Q: What are the starting sequences?

A: The target is a Sesamum transposon Tf2-11 polyprotein, possibly just one domain of it: MVTDPVLALPDMSKPFVVETDASDFALGGVLMQDGHPVAFESRKLKDVERRYSVHEKELLAVVHYLRLWRYYLLGSPFVVKTDNTAVSHFMTQPKLTSRQTRWQELLSEFHFVLEYRAGSSNHVADALSRMRT

The binder is a nanobody: EVQLQESGGGLVQAGGSLRLSCAASGRTSSIYAMGWFRQAPGKEREFVAEIILSGGRTYYADSVKGRFTISRDNAKNTVYLQMNSLKPEDTAVYYCAALEDALSDFEYWGQGTQVTVSS

Structure prediction before any mutation:
Amino acid sequence: MVTDPVLALPDMSKPFVVETDASDFALGGVLMQDGHPVAFESRKLKDVERRYSVHEKELLAVVHYLRLWRYYLLGSPFVVKTDNTAVSHFMTQPKLTSRQTRWQELLSEFHFVLEYRAGSSNHVADALSRMRT
Amino acid sequence: EVQLQESGGGLVQAGGSLRLSCAASGRTSSIYAMGWFRQAPGKEREFVAEIILSGGRTYYADSVKGRFTISRDNAKNTVYLQMNSLKPEDTAVYYCAALEDALSDFEYWGQGTQVTVSS
Repeated sequence: MVTDPVLALPDMSKPFVVETDASDFALGGVLMQDGHPVAFESRKLKDVERRYSVHEKELLAVVHYLRLWRYYLLGSPFVVKTDNTAVSHFMTQPKLTSRQTRWQELLSEFHFVLEYRAGSSNHVADALSRMRT
Repeated sequence: EVQLQESGGGLVQAGGSLRLSCAASGRTSSIYAMGWFRQAPGKEREFVAEIILSGGRTYYADSVKGRFTISRDNAKNTVYLQMNSLKPEDTAVYYCAALEDALSDFEYWGQGTQVTVSS
């Protein structure tokens, strides 16, 4: 896990915020609490994932990080911040692929709301920049 | 590695029923989900049904909802597709498929079994 110089210890009694983003080559996520990062994670896209649409890559990032941090996130409401409308687009599509249907069911275990992320404070972009090659 | 073997295909009249089976072998403990796809001549392969092995949750294509049921037998590493109220449009090669990771596409495929529905 790549760390910010100051990482907060998680407090299970307080709400979390998950920030996600995707690029053409990587997924990134930040687990936040009280405005401070608790964890960062990034991973490269698999070859097949690189061929997904922009909306699918952003949705993949959300599903991946909610699963990764499931221990912190299940059982209480939390916020997901993203600068893409992928989850809203996904929820309004009249027809889903089998993969997208499965992702919808994975997300249904969680209780969250979506918020638009302000671009200038994007900790995920920092994590993703460390994976450029 | 996972190997998949379909069976139960055949010829049936419209309105009839068939039950397809798919037996998994090899590294079966790694399987997250199994499903069925079909491909009619001249068409792209299309999703039919999927079952998540943990918990047994199922998903269906709209074209088969209410008519087809996917189920499993954990003791035998086998999934079934019960196909009722069959229509000529259901004529296709039916493929069993499996995947190991909830986020990925299906990776393992059987050889297919022919289902033909006559009018």

Residues are numbered sequentially along each chain, without antibody numbering. All structures and outcomes here are computed, and none has been confirmed by experiment.

Q: How does the starting design sit?

A: It lies against a helical surface around the target's Arg102. That arginine forms a salt bridge with the binder's Glu50, packs against its Tyr32 and Ile52, and hydrogen-bonds to the backbone of its Ala102 and Ser104. The binder's Leu103 rests on the target's Leu60, Val63, His64 and Arg67. Further salt bridges join the binder's Arg57, Asp101 and Asp105 to the target's Glu105, Arg67 and Arg99, respectively.

Q: In the first trial, does D105F improve predicted binding?

A: No, it makes it worse. The binder's Asp105, in CDR3, packs against the target's Arg99 and pairs with its charge. Phenylalanine cannot make that salt bridge, and the variant has no reliable placement on the target.

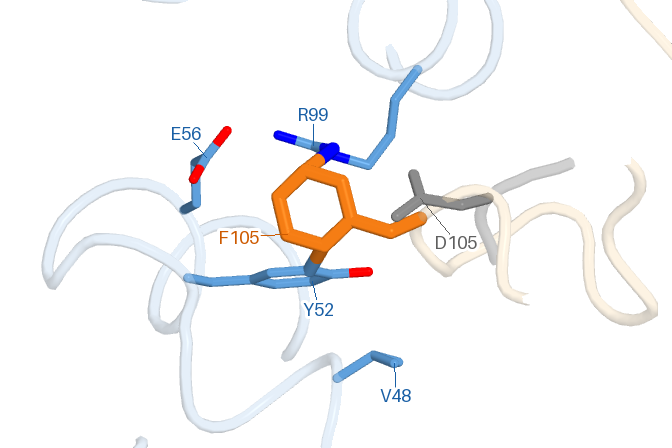
D105F beside the target's Tyr52 and Arg99, with the old side chain gray, the new one orange and target residues blue. These views use one predicted model apiece and draw its polar contacts as dashes; a bond that most other predictions lack is treated as absent in the text.

Q: True or false: Y32L with D105T weakens predicted binding.

A: True, it becomes weaker, and the pose is uncertain. The binder loses both the CDR1 ring that lies on the target's Arg102 and the charge that pairs with the target's Arg99. Either loss could be responsible.

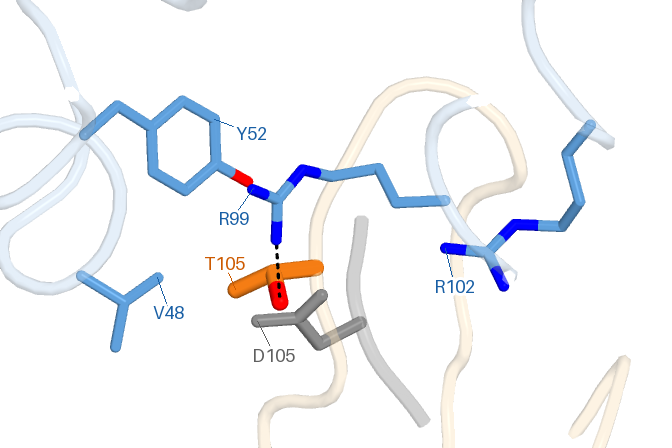
D105T with the target's Tyr52, Arg99 and Arg102.

Q: Which direction does predicted affinity move with Y32F?

A: Downward. Phenylalanine keeps the ring that packs on the target's Arg102 and drops only the hydroxyl, yet no dependable pose emerges. The contacts do not explain why.

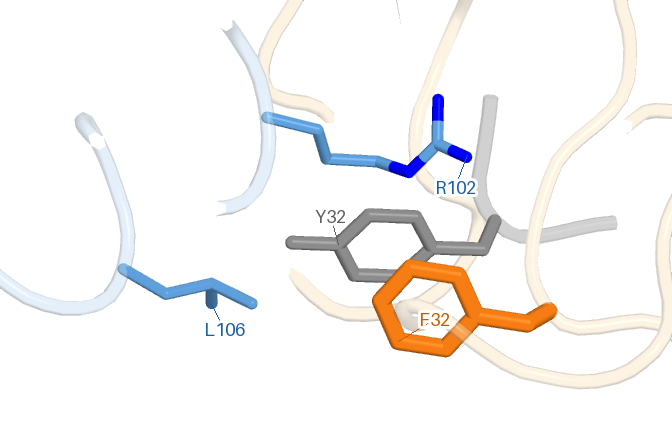
Y32F with the target's Arg102 and Leu106.

Q: What happens to modelled binding in the L99E variant?

A: It likely goes down. The binder's Leu99, in CDR3, only grazes the target's Arg102. Glutamate might pair with an arginine, but no settled complex appears, perhaps because a charge is awkward at the base of this loop.

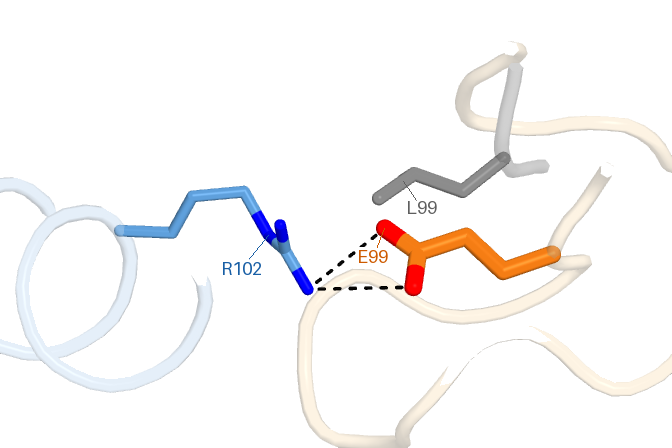
L99E with the target's Arg102.

Q: I only have budget for predicted improvements. Does F106G qualify?

A: It doesn't; predicted binding goes down and the placement becomes unclear. The binder's Phe106 hardly reaches the target's Arg102, so its ring may instead support CDR3, which glycine would loosen.

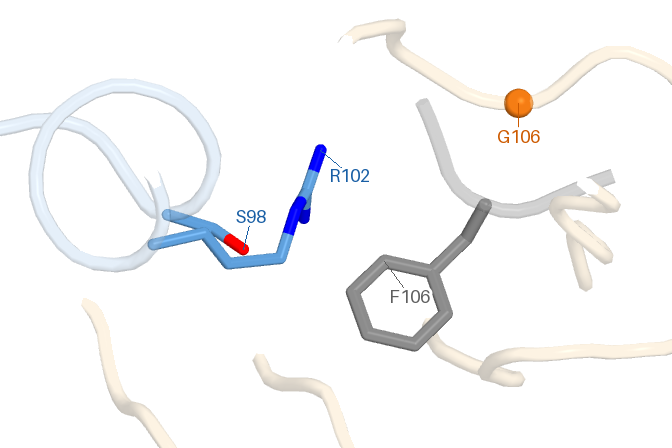
F106G with the target's Ser98 and Arg102.

Q: Does R57F improve predicted binding?

A: Yes, and this becomes the working design. The binder's Arg57, in CDR2, gives up its salt bridge to the target's Glu105, while phenylalanine packs on both Glu105 and Thr101. Elsewhere, the binder's Asp101 loses the target's Arg67, and its Ala102 leaves the target's Leu106. The new packing may outweigh these losses.

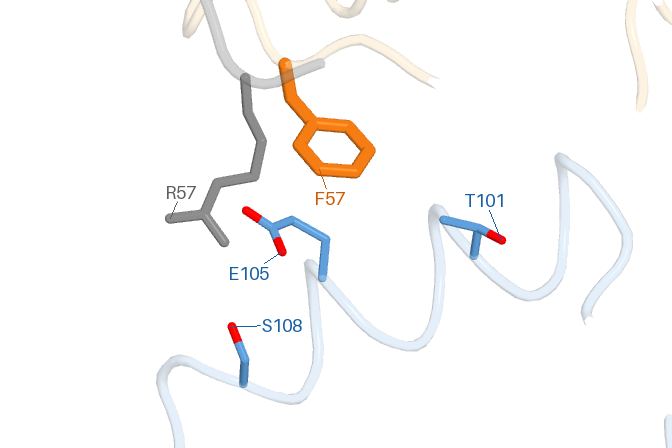
R57F with the target's Thr101, Glu105 and Ser108.

Q: True or false: adding A102L weakens predicted binding.

A: True, it becomes much weaker, with no trustworthy pose. The binder's Ala102, in CDR3, hydrogen-bonds through its backbone to the target's Arg102. A larger side chain may prevent that close approach.

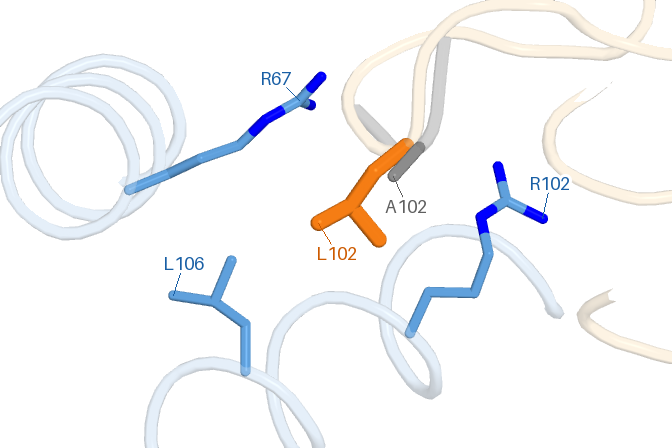
A102L with the target's Arg67, Arg102 and Leu106.

Q: Which direction does predicted affinity move with E50Y?

A: Sharply downward. The binder's Glu50, in CDR2, forms a salt bridge with the target's Arg102. Tyrosine removes the charge and adds bulk, and the binder finds no convincing position.

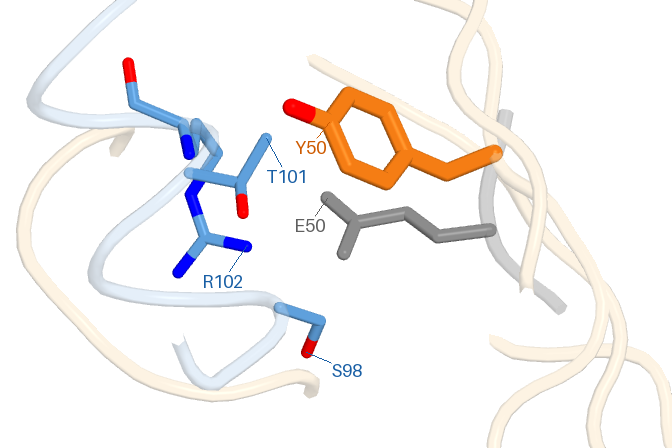
E50Y with the target's Ser98, Thr101 and Arg102.

Q: What happens to modelled binding with L99A and A102L together?

A: It likely falls a long way, leaving the pose unresolved. In the working design, the binder's Leu99 packs on the target's Arg102, which also bonds to the backbone of the binder's Ala102. A102L alone already causes a large drop, so L99A offers no rescue and its own effect is unknown.

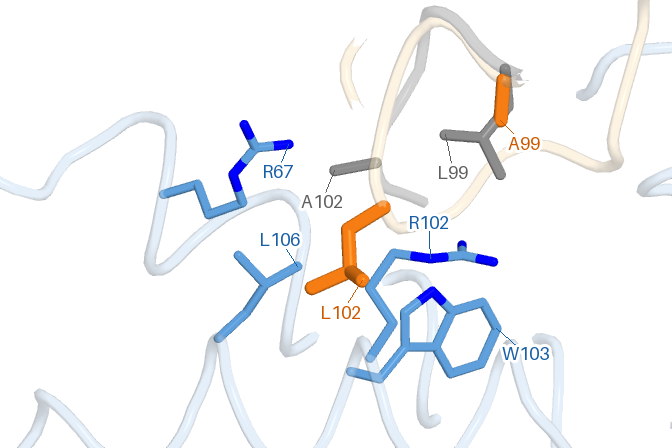
A102L and L99A laid onto the earlier design's pose, with the target's Arg67, Arg102, Trp103 and Leu106.

Q: On a budget for predicted gains only, does Y32N qualify?

A: It doesn't; predicted binding goes down. The binder's Tyr32 packs on the target's Arg102, whereas asparagine keeps no consistent contact. It is probably too short to stand in for a ring.

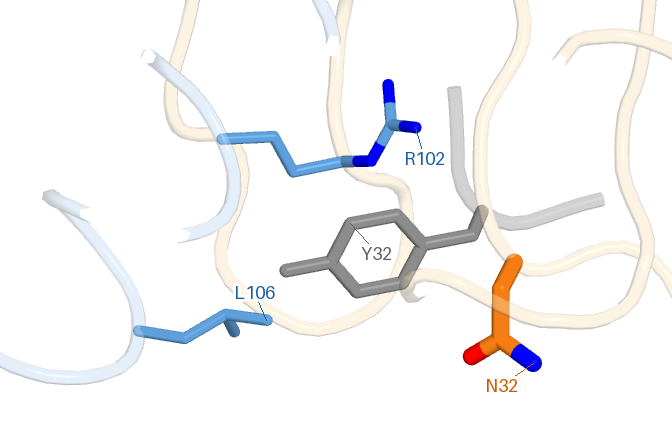
Y32N with the target's Arg102 and Leu106.

Q: Does A102I improve predicted binding?

A: No, it makes it far worse, and no reliable complex forms. Like leucine, isoleucine is much bulkier than alanine, suggesting little room where the binder's backbone meets the target's Arg102.

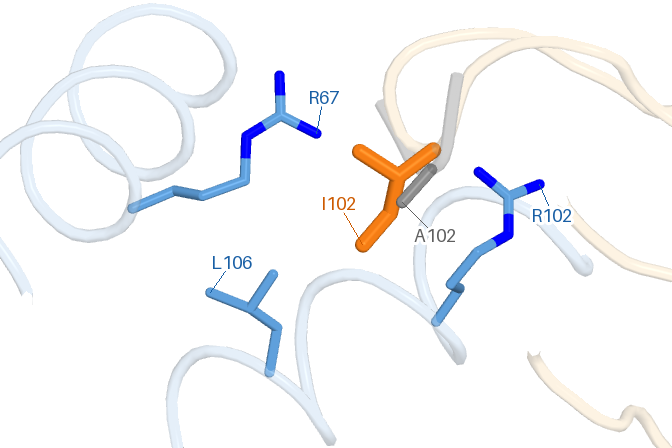
A102I with the target's Arg67, Arg102 and Leu106.

Q: True or false: F106W weakens predicted binding.

A: True, it becomes much weaker, with the placement in doubt. The binder's Phe106 only brushes the target's Ser98 and Arg102. Since both glycine and tryptophan do worse, phenylalanine may be the size that supports the loop.

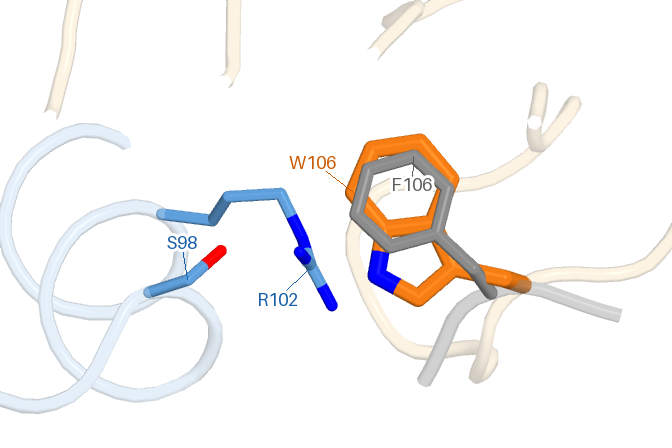
F106W with the target's Ser98 and Arg102.

Q: Which direction does predicted affinity move with Y59W plus D101E?

A: Upward, and both replacements join the working design. The binder's Tyr59, in CDR2, packs on the target's Ser98 and Thr101 and hydrogen-bonds to the backbone of its Leu96. Tryptophan instead lays its broader ring on the target's Thr101 and Arg102.

In CDR3, the binder's Asp101 by now pairs with the target's Lys46 but sits near the like-charged Glu49, whereas glutamate holds no steady contact. New packing or relieved repulsion could help, and this trial cannot separate them.

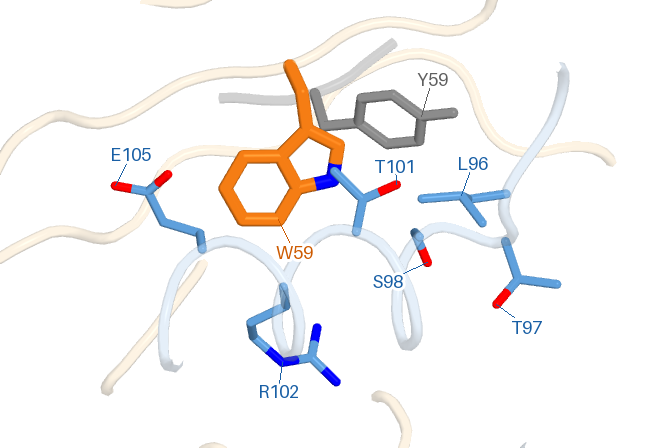
Y59W with the target's Leu96, Ser98, Thr101, Arg102 and Glu105.

Q: What happens to modelled binding with Y32F in this working design?

A: It likely goes up, and the replacement is kept. The binder's Tyr32 now only skims the target's Arg102 and Leu106, while phenylalanine packs on both. The same replacement does worse in the starting design, so its value seems to depend on the intervening changes.

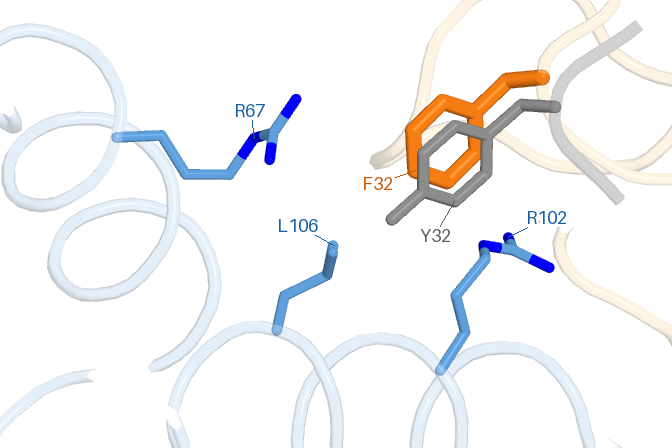
Y32F with the target's Arg67, Arg102 and Leu106.

Q: If I can only afford predicted improvements, does F57R qualify?

A: It qualifies; predicted binding goes up, so arginine returns to the working design. The binder's Phe57 simply packs on the target's Glu105. Arginine forms a salt bridge with it and hydrogen-bonds to its backbone and to the target's Ser108.

The binder's Trp59 also gains packing on that glutamate, and its framework Phe37 on the target's Ser98, while its Asp105 loses a hydrogen bond to the target's Tyr52. The changed surroundings may let arginine fit better than it does at the start.

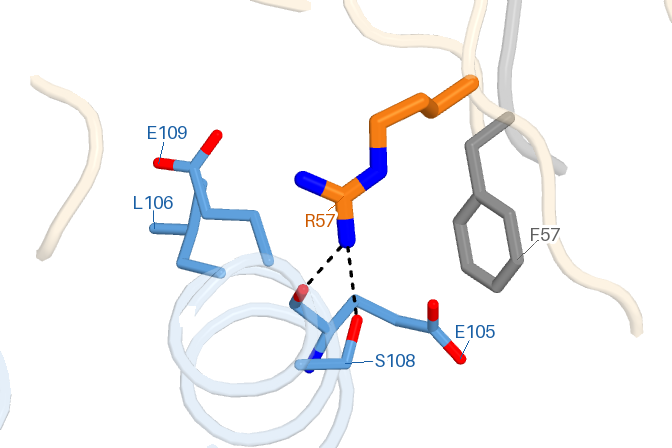
F57R with the target's Glu105, Ser108 and Glu109.

Q: Does E50D improve predicted binding?

A: No, it makes it far worse, with no dependable pose. The binder's Glu50 both packs on the target's Arg102 and pairs with its charge. Aspartate keeps the charge but is one carbon shorter, so reach probably matters too.

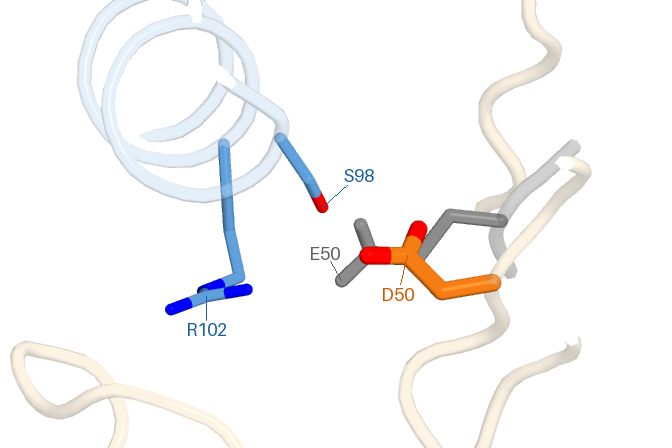
E50D with the target's Ser98 and Arg102.

Q: Which design comes out best overall?

A: The one carrying Y32F, Y59W and D101E, with Arg57 restored. It is predicted to bind far better than the start, and its interface is modelled with confidence: EVQLQESGGGLVQAGGSLRLSCAASGRTSSIFAMGWFRQAPGKEREFVAEIILSGGRTWYADSVKGRFTISRDNAKNTVYLQMNSLKPEDTAVYYCAALEEALSDFEYWGQGTQVTVSS

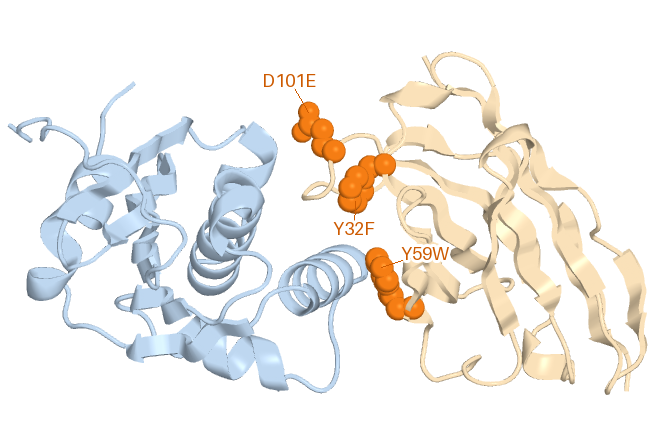
The final complex, with the target pale blue, the binder pale orange and side chains that differ from the start as orange spheres.

Q: What does this target want from a binder?

A: The predictions favor surrounding the target's Arg102. The binder supplies Glu50 for charge and reach, Trp59 and Leu99 for packing, and backbone hydrogen bonds from a small Ala102 and from Ser104.

Around that core, the binder's hydrophobic Leu103 covers the target's Leu60, Val63, His64 and Trp103, and its Phe37 and Phe47 rest on the target's Ser98. Complementary charges pair the binder's Arg57, Asp105 and Glu101 with the target's Glu105, Arg99 and Lys46, respectively, though the last pairing comes and goes.

The predictions disfavor bulk at binder position 102, a shorter or uncharged residue at 50, a negative charge at 99, losing the charge at 105, and resizing Phe106. They favor a ring at 32, although Phe32 makes no steady contact in the final model. At both 32 and 57, the preferred side chain depends on the rest of the binder.